# Mutating a minibinder against a sarcosine oxidase subunit gamma family protein

Target sequence: MADIALAERRQKQGGRKAAAGNVTLTAASPASRLALRAPEPSLGPLSRALGMTLPTTAKTSATSANRRRHSLWLGPDEWLVIDENGADLVAECATSNSLCSAVDVSHRNVAILVDGVGAAACINAGCPQDLSLETFPAGGCSRTVLGKIEVVLFRTAETAFRVEVWRSFSDYAWDFLEDAARDS

Starting binder: MTLEERVAAVLRLIDADPGRSLRAARRALRRALREIAGAGRDARRAINRSVPVFLRLYDELSKPVQRAFFRRVGGRTDSPERRRLHRLAFAD

Co-folded model of the target and the binder:
């Protein structure tokens, strides 16, 4: 009964949408999010605890077998882990018995999904990073900027991006991207 | 929008900028922007050549013009120049 009600609530919370030009914007459904810092010796145990590899190549990501959890490399000792099923990621990291800083940032962040053949151009209206598939393929991620704000940018497919922002900046990010989408 | 249309949009903003003495800057920027519009397949090179000219004159431009250039005309290649244009266009 509780599982059914939770699933229904998650469906109802999904999906503010806008479409313009060659782009669709969607407010992402709730997710749990972990800001993780860890030294190299901890990566094996943490990867086992999280059920997925913590990538060590710059600007790359890894995705779990069920495709609902993603780890994004943000620096030599820094990852953002996103779980679309809402798992308690801090508790999972604790089971590794390894040195790390694991901070739940689920409530501080929201995400905007940017989809369509114009998606990269839309983001590039406020982001100086080269988003061609050659330099930023599917699975690519980076801490970067969108207009005035810092974001984490994650390319989920050839024409699909997830833009992670602090909740307090969500209206700015949405308005920026919507305006940019109209210009495509 | 074609590159020519994007360049025209930036030129209209330069011409409409009410708060600036832009006489020499407007001439240099118009020349650079027209070179970009006429470059055809060489547009990326023309854009990259124009960035240093644009950066030298940037403080004489309003934020709307700075953002329009970054958005509509400035290259897509991540470079120190493109990063500078971004910081100027979106700085407080």
């Amino acid at each position: 009964m509780a599982d059914i009600a939770l699933a229904e609530r998650r469906q109802k919370q999904g999906g503010r949408k806008a479409a313009a030009g060659n782009v669709t914007l969607t407010a992402a459904s709730p997710a749990s999010r972990l800001a993780l810092r860890a030294p190299e010796p901890s990566l094996g145990p943490l990867s086992r605890a999280l059920g997925m590899t913590l990538p060590t190549t710059a600007k790359t990501s890894a995705t779990s077998a069920n495709r609902r959890r993603h780890s994004l490399w943000l620096g030599p000792d820094e990852w953002l882990v996103i779980d679309e099923n809402g798992a308690d990621l801090v508790a999972e990291c604790a089971t590794s018995n390894s040195l790390c800083s694991a901070v739940d940032v689920s409530h501080r962040n929201v995400a905007i999904l940017v989809d369509g053949v114009g998606a990269a151009a839309c983001i590039n209206a406020g982001c100086p990073q080269d988003l061609s598939l050659e330099t930023f393929p599917a699975g690519g991620c980076s801490r970067t900027v969108l207009g005035k704000i810092e974001v984490v940018l994650f390319r989920t497919a050839e024409t699909a991006f997830r833009v992670e922002v602090w909740r307090s900046f969500s209206d700015y990010a949405w308005d920026f991207l919507e305006d940019a989408a109209r210009d495509s | 929008m074609t590159l020519e249309e994007r360049v025209a949009a930036v030129l209209r903003l330069i011409d409409a900028d009410p708060g600036r003495s832009l006489r020499a800057a407007r001439r240099a920027l118009r020349r650079a922007l027209r070179e970009i519009a006429g470059a055809g397949r060489d547009a990326r090179r023309a854009i990259n050549r124009s960035v240093p000219v644009f950066l030298r004159l940037y403080d004489e431009l309003s934020k709307p013009v700075q953002r329009a250039f970054f958005r509509r005309v400035g290259g897509r290649t991540d470079s120190p120049e493109r990063r500078r244009l971004h910081r100027l266009a979106f700085a407080d």

The site on this sarcosine oxidase subunit gamma family protein centred on the stretch from N124 to D130. Beside it lay V145, G147 and K148, and a helix carrying F176, A180 and D183. Below, residues numbered above 100 belong to the target and all others to the binder.

In the starting design, binder helix 4 laid F70 across A125, G126 and P128, while R71 and R72 formed salt bridges with D183. Helix 5 gathered R82, R83 and H86 around P128 and set F90 against G126, G147 and F176.

All structures and outcomes here are a structural model's predictions, plausible but untested by experiment. Each mutant was made from and compared with the incumbent, meaning the best design so far.

## The contact face of helices 4 and 5

The first mutant combined F70->N, R76->L and R82->Y, and the modelled interface deteriorated sharply. No reliable binding position emerged. F70 had covered A125, G126 and P128, and R82 had hydrogen bonded to the target backbone at N124, C127 and P128, while R76 only grazed the site. Asparagine offers little nonpolar surface and tyrosine cannot reproduce arginine's spread of donors, so either change could have been responsible.

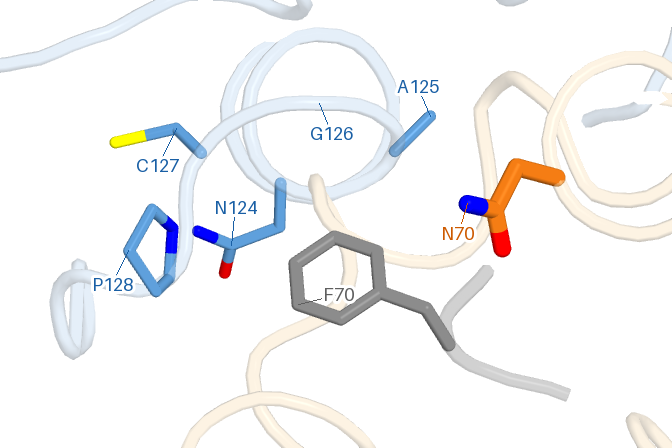
F70->N on the earlier pose, with the old side chain gray, the new one orange and target residues N124 to P128 blue. The close-ups each come from a single predicted structure, whose polar contacts are dashed; the description keeps to bonds found in a majority of the models.

R72->K, R76->L and F90->A were expected to hurt badly. The model could no longer place the binder with confidence. Lysine could in principle have kept R72's salt bridge to D183, but alanine could hardly fill the space F90 had occupied against G126, G147 and F176. That made the missing ring a likely cause, although it was not tested alone.

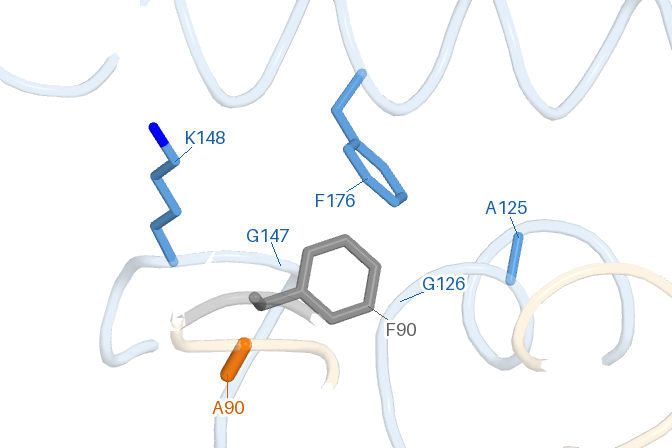
F90->A on the earlier pose, beside target G126, G147 and F176.

With R67->A, R71->V and F90->V, the prediction was far worse, and the starting design remained the incumbent. Removing R67 might have eased repulsion from target K148, but no dependable pose survived to show it. Valine is short and uncharged, so it probably replaced neither R71's reach to D183 nor the broad packing surface of F90.

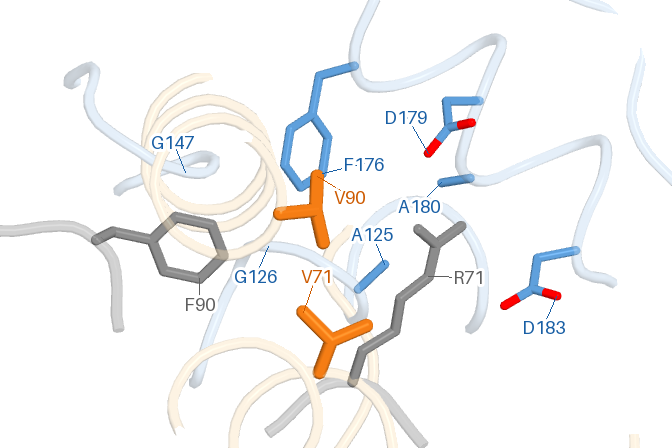
F90->V and R71->V on the earlier pose, with target G126, F176, A180 and D183.

## Helices 1 and 2 and the loop after helix 4

L13->E, I14->V and Q66->R improved the modelled interface, and this mutant became the incumbent. None of these positions, two in helix 1 and one in helix 4, touched the target consistently before or after. Elsewhere, R23 and R26 in helix 2 gained salt bridges to target D179, though R23 also approached the like-charged R182. D78 lost its contact with D130, and R82 its bond to the C127 backbone. The benefit seemed indirect, perhaps a change in how the helices sat together.

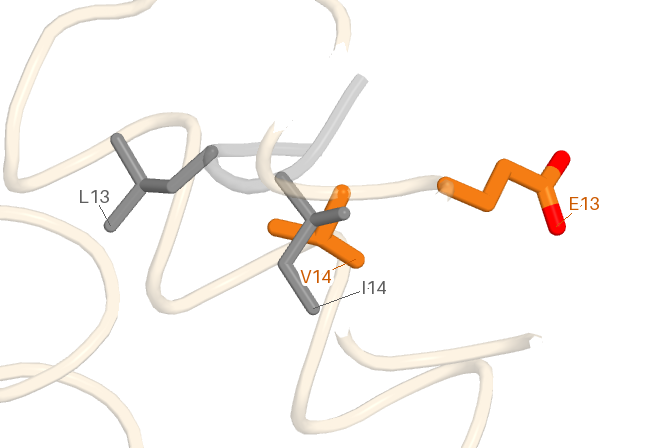
L13->E and I14->V, with the old binder laid onto the new pose and no target residue close enough to draw.

The pair R23->Q and D78->L was expected to do severe harm. Neutral glutamine could not retain R23's salt bridge to D179, and leucine put a hydrophobic group where the loop aspartate had rested against Q129. The binder's placement became uncertain, leaving the relative cost of the two changes unknown.

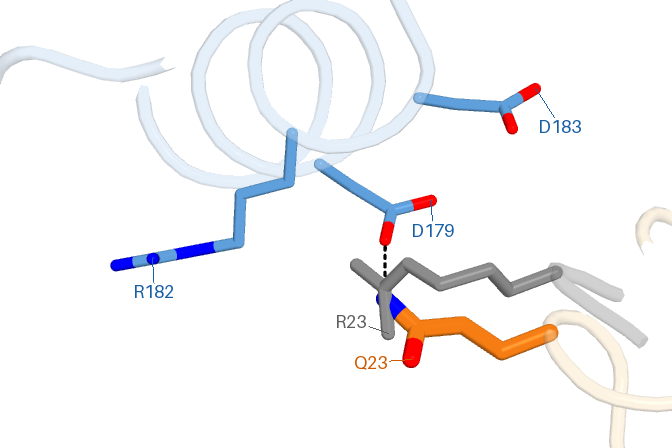
R23->Q near target D179, R182 and D183.

R26->E, D78->V and R83->I caused a large deterioration in the model. R26 had paired with both D179 and D183, so a glutamate there was probably repelled. The other mutations altered residues touching Q129 and P128, and with no credible complex to inspect, they could not be cleared of blame.

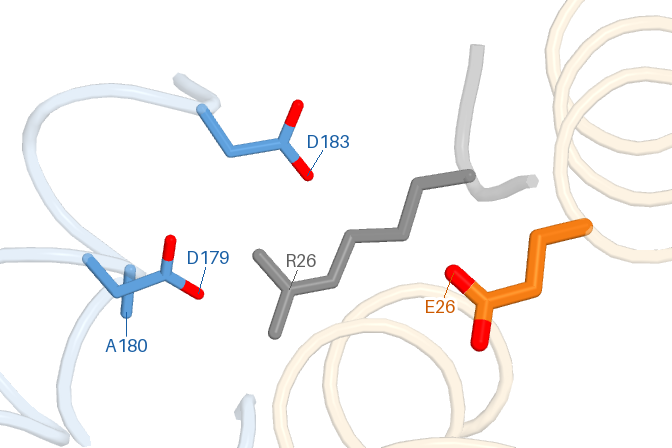
R26->E on the earlier pose, facing target D179, A180 and D183.

Next came R71->K, G75->I and D78->K, which were expected to hurt greatly. The binder found no settled position. R71 had lain along A125, A180 and D183, bonding to the A180 backbone and pairing with D183. Lysine keeps the charge but lacks arginine's flat, branched hydrogen-bonding group. G75 had no lasting target contact, yet adding bulk there and reversing the charge at 78 may have distorted the loop.

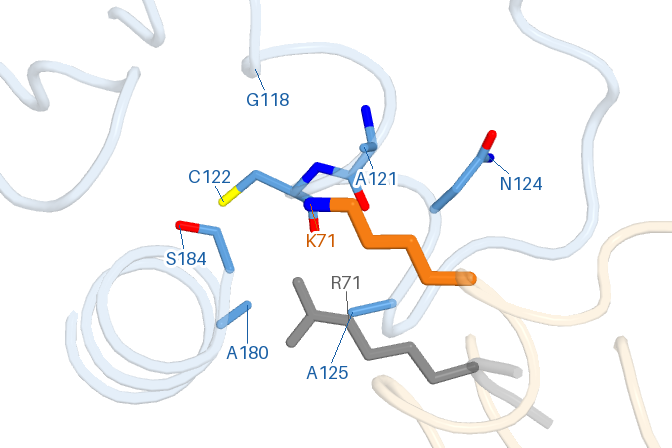
R71->K on the earlier pose, among target A121, A125, A180 and S184.

The modelled interface also deteriorated steeply with D15->N, G75->P and R82->L. Of the original residues, only R82 had engaged the target, pressing on P128 and bonding to its backbone. A leucine side chain cannot make that bond, and proline restricts a loop far more than glycine does. Either might explain why no convincing pose remained.

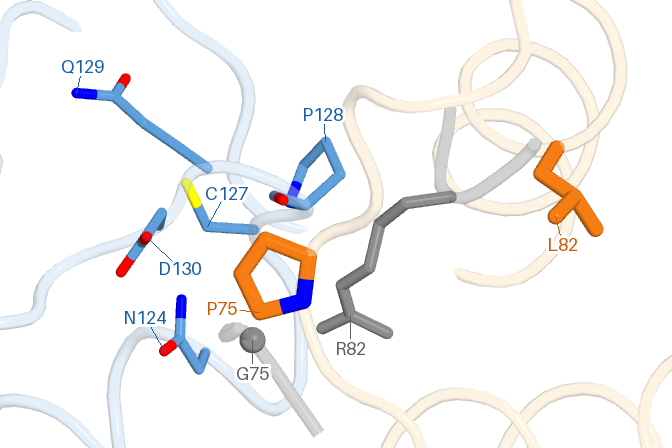
R82->L and G75->P on the earlier pose, near target N124, P128 and Q129.

D15->N, L22->G and R45->A were expected to help, and all were carried forward. L22, in the loop before helix 2, had brushed D179, whereas glycine made no regular contact. Positions 15 and 45, in helices 1 and 3, stayed out of the interface. The contacts did not explain the gain, but it suggested that D15->N had not been the previous mutant's main problem.

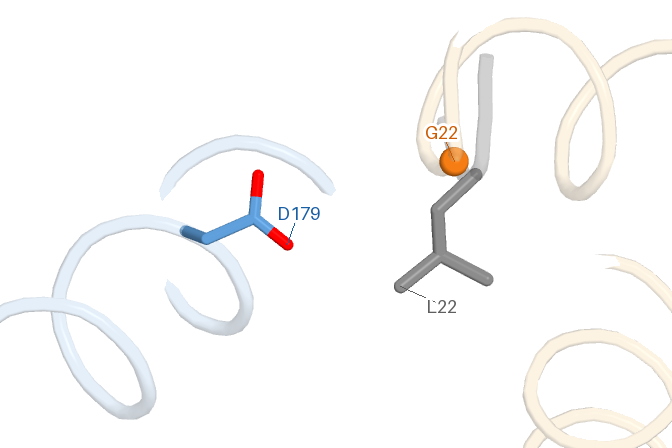
L22->G beside target D179.

## Around target G126 and D183

F70->W with H86->Y made the modelled interface much worse. F70 had fitted against A125, G126 and P128, while H86 touched P128 and V145 and hydrogen bonded to the backbones of G126 and G147. Both replacements were aromatic but larger, and the model could not seat them reliably. Rings lying so close to the target's main chain may have little room to grow, and tyrosine also lacks histidine's ring nitrogens.

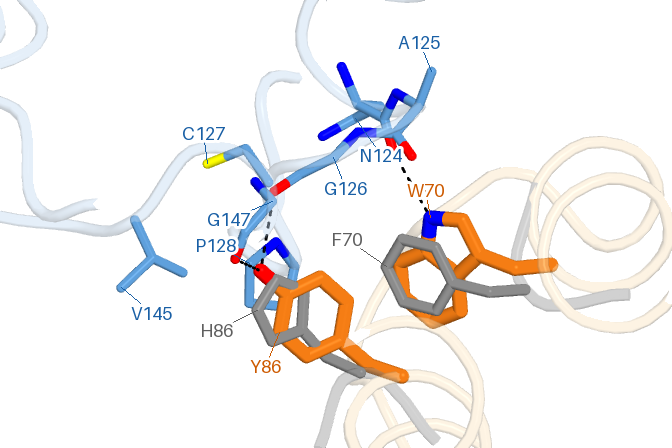
H86->Y and F70->W with target A125, G126, P128, V145 and G147.

With R56->E and R72->Y, the modelled interface improved, giving a new incumbent. R72 had by then lost its original salt bridge, and tyrosine reconnected the position to D183 through a hydrogen bond. R71 gained a bond to S184, while R26 let go of D179 and D183. Position 56 in helix 3 made no persistent contact in either form, so Y72 was the more obvious contributor, although the two mutations were not separated.

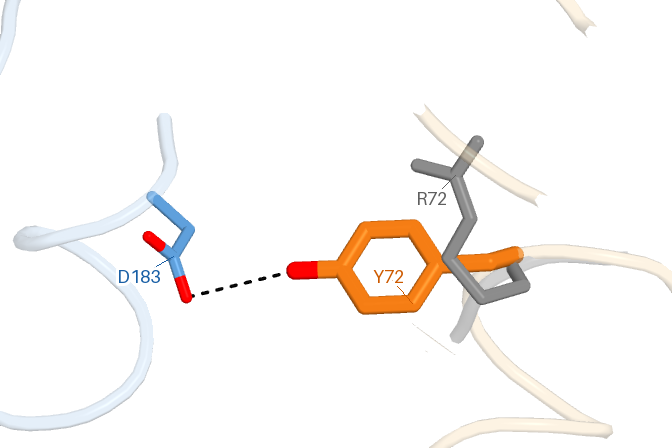
R72->Y beside target D183.

R71->Y, Y72->H and R76->W were expected to hurt substantially. Y71 still packed against A125 and A180, kept the A180 backbone bond and also touched D183, but the bond to S184 disappeared. H72 lost the bond to D183, and W76 lost one that R76 had been making to N124. The binder shifted, restoring helix 2's salt bridges to D179 while breaking D78's contact with Q129 and R82's bond to P128. Those recovered charge pairs apparently could not offset the lost hydrogen bonds.

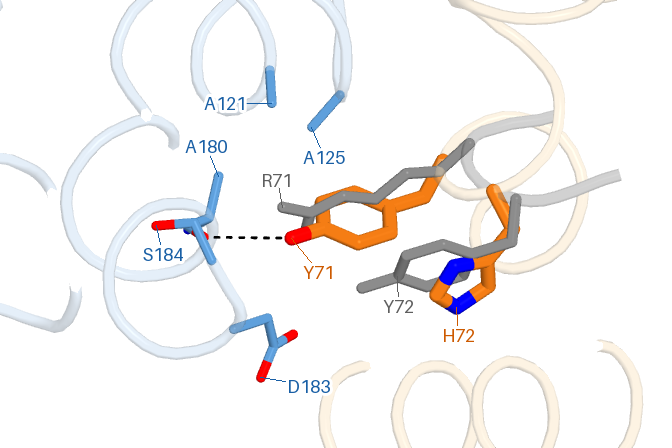
R71->Y and Y72->H near target A125, A180, D183 and S184.

The prediction for R67->Q, F70->S and R71->M fell far below the incumbent. No trustworthy pose remained. Serine probably left much of F70's footprint on A125, G126 and P128 uncovered, and methionine, though long, could not donate R71's hydrogen bonds to A180 and S184. Any relief from removing the positive charge near K148 was evidently insufficient.

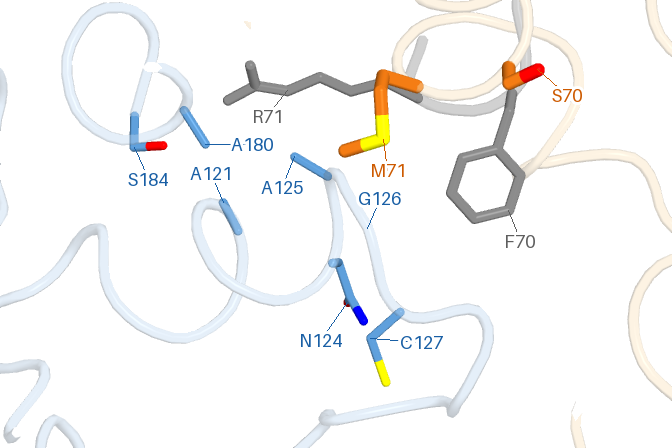
R71->M and F70->S on the earlier pose, with target A125, G126, A180 and S184.

## Helix 5 and its neighbours

R82->K, F90->I and D92->N looked chemically mild, but the modelled interface deteriorated drastically. The binder's position was left unresolved. Lysine may have missed R82's geometry at the P128 backbone, isoleucine lacked the flat face F90 had presented to G126, G147 and F176, and asparagine removed the side-chain charge with which the terminal D92 had paired with K148.

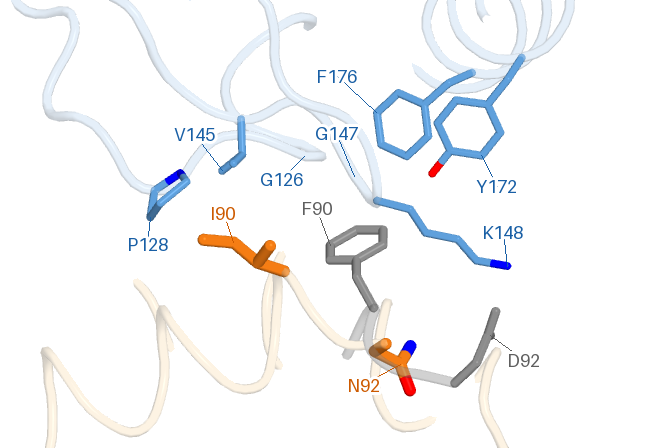
F90->I and D92->N on the earlier pose, near target G147, K148 and F176.

I47->V, R82->F and H86->M were likewise expected to be very damaging. I47 lay in helix 3, outside the interface, whereas R82 and H86 had together bonded to the backbones of P128, G126 and G147. Their replacements offered nonpolar bulk without donors. The lack of a dependable pose suggested that packing alone did not satisfy this patch.

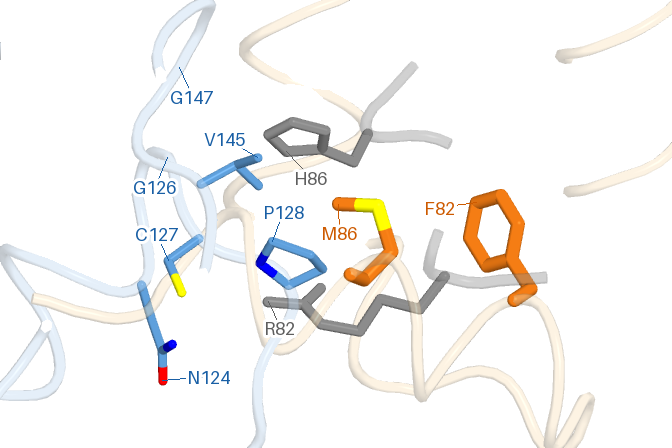
H86->M and R82->F on the earlier pose, around target G126, P128, V145 and G147.

D78->N with R83->I was expected to hurt, though less severely. N78 no longer rested on Q129, and I83 only skimmed P128, where the longer arginine had packed. R71 exchanged its S184 bond for salt bridges to D179 and D183, and binder M1 reached D183. Again, extra salt bridges did not appear to compensate for a looser fit around P128 and Q129.

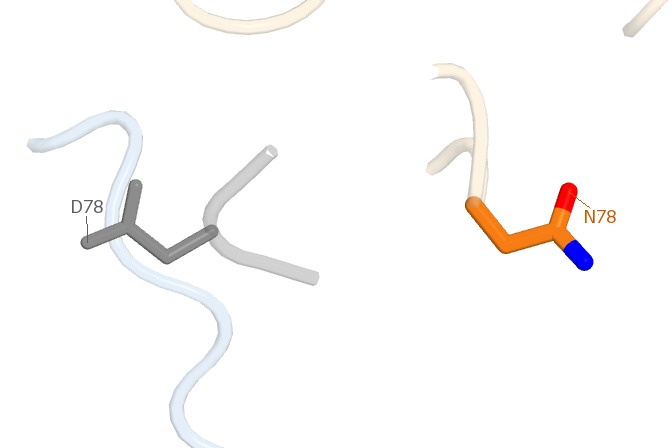
D78->N, with the old binder laid onto the new pose and no target residue near enough to show.

Under F70->N and R82->L, the modelled interface deteriorated heavily. Both original residues had touched P128, so this mutant removed an aromatic surface and a hydrogen-bond donor from the same small area. That plausibly explained why it could not be placed with any certainty.

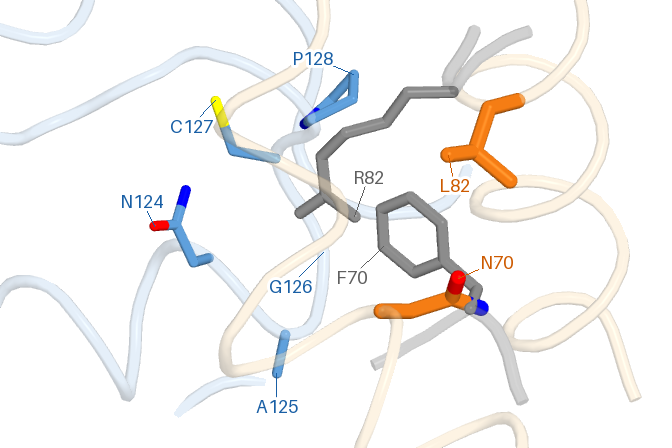
F70->N and R82->L against target residues N124 to P128.

R71->M, Y72->L and F90->V were expected to hurt a great deal, and the incumbent stood. The new helix 4 side chains could not reproduce the hydrogen bonds to A180, S184 and D183, while valine offered less surface than F90 to the glycines and F176. No well-defined complex emerged to distinguish these effects.

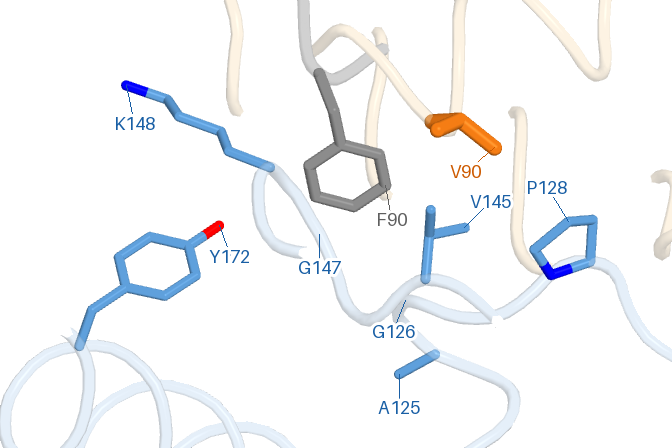
F90->V on the earlier pose, near target G126, V145, G147 and Y172.

## The whole interface

The best design was the incumbent established by R56->E and R72->Y. It also carried L13->E, I14->V, D15->N, L22->G, R45->A and Q66->R. It was predicted to be far better than the start, with a confidently modelled interface.

Its sequence: MTLEERVAAVLREVNADPGRSGRAARRALRRALREIAGAGRDARAAINRSVPVFLELYDELSKPVRRAFFRYVGGRTDSPERRRLHRLAFAD

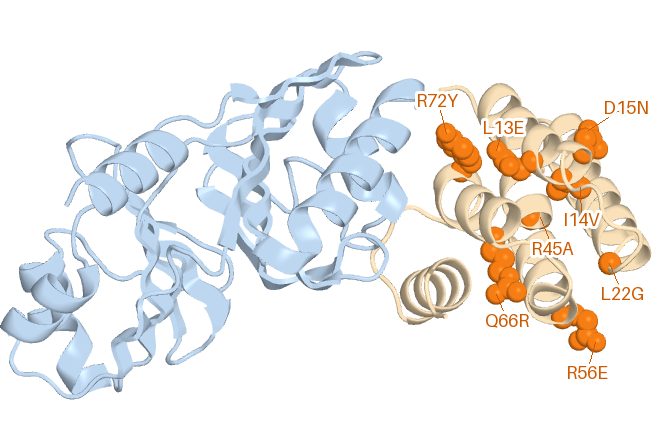
The final complex, with the target pale blue, the binder pale orange and side chains that differ from the start as orange spheres.

The predictions favored a binder that covered the target's small residues with flat rings and hydrogen bonded to its exposed backbone. That meant phenylalanine at 70 over A125, G126 and P128, and at 90 against G126, G147 and F176. It also meant histidine at 86 for the G126 and G147 backbones, and arginine at 82 and 71 for the backbones of P128 and A180, respectively. Because mutations always came in groups, these individual preferences remained inferences.

Around that centre, the favored design used polar side chains: Y72 bonded to D183, R76 to N124 and D92 paired with K148, while D78 and R83 rested on Q129 and P128. Helix 2's salt bridges seemed dispensable. Every predicted gain left the central residues in place, and Y72 was the only retained mutation in steady contact with the target.

The predictions argued against shrinking or enlarging the central rings, replacing backbone-bonding residues with hydrophobic ones, treating lysine as equivalent to arginine, or giving up the fit around P128 for extra salt bridges at the edge.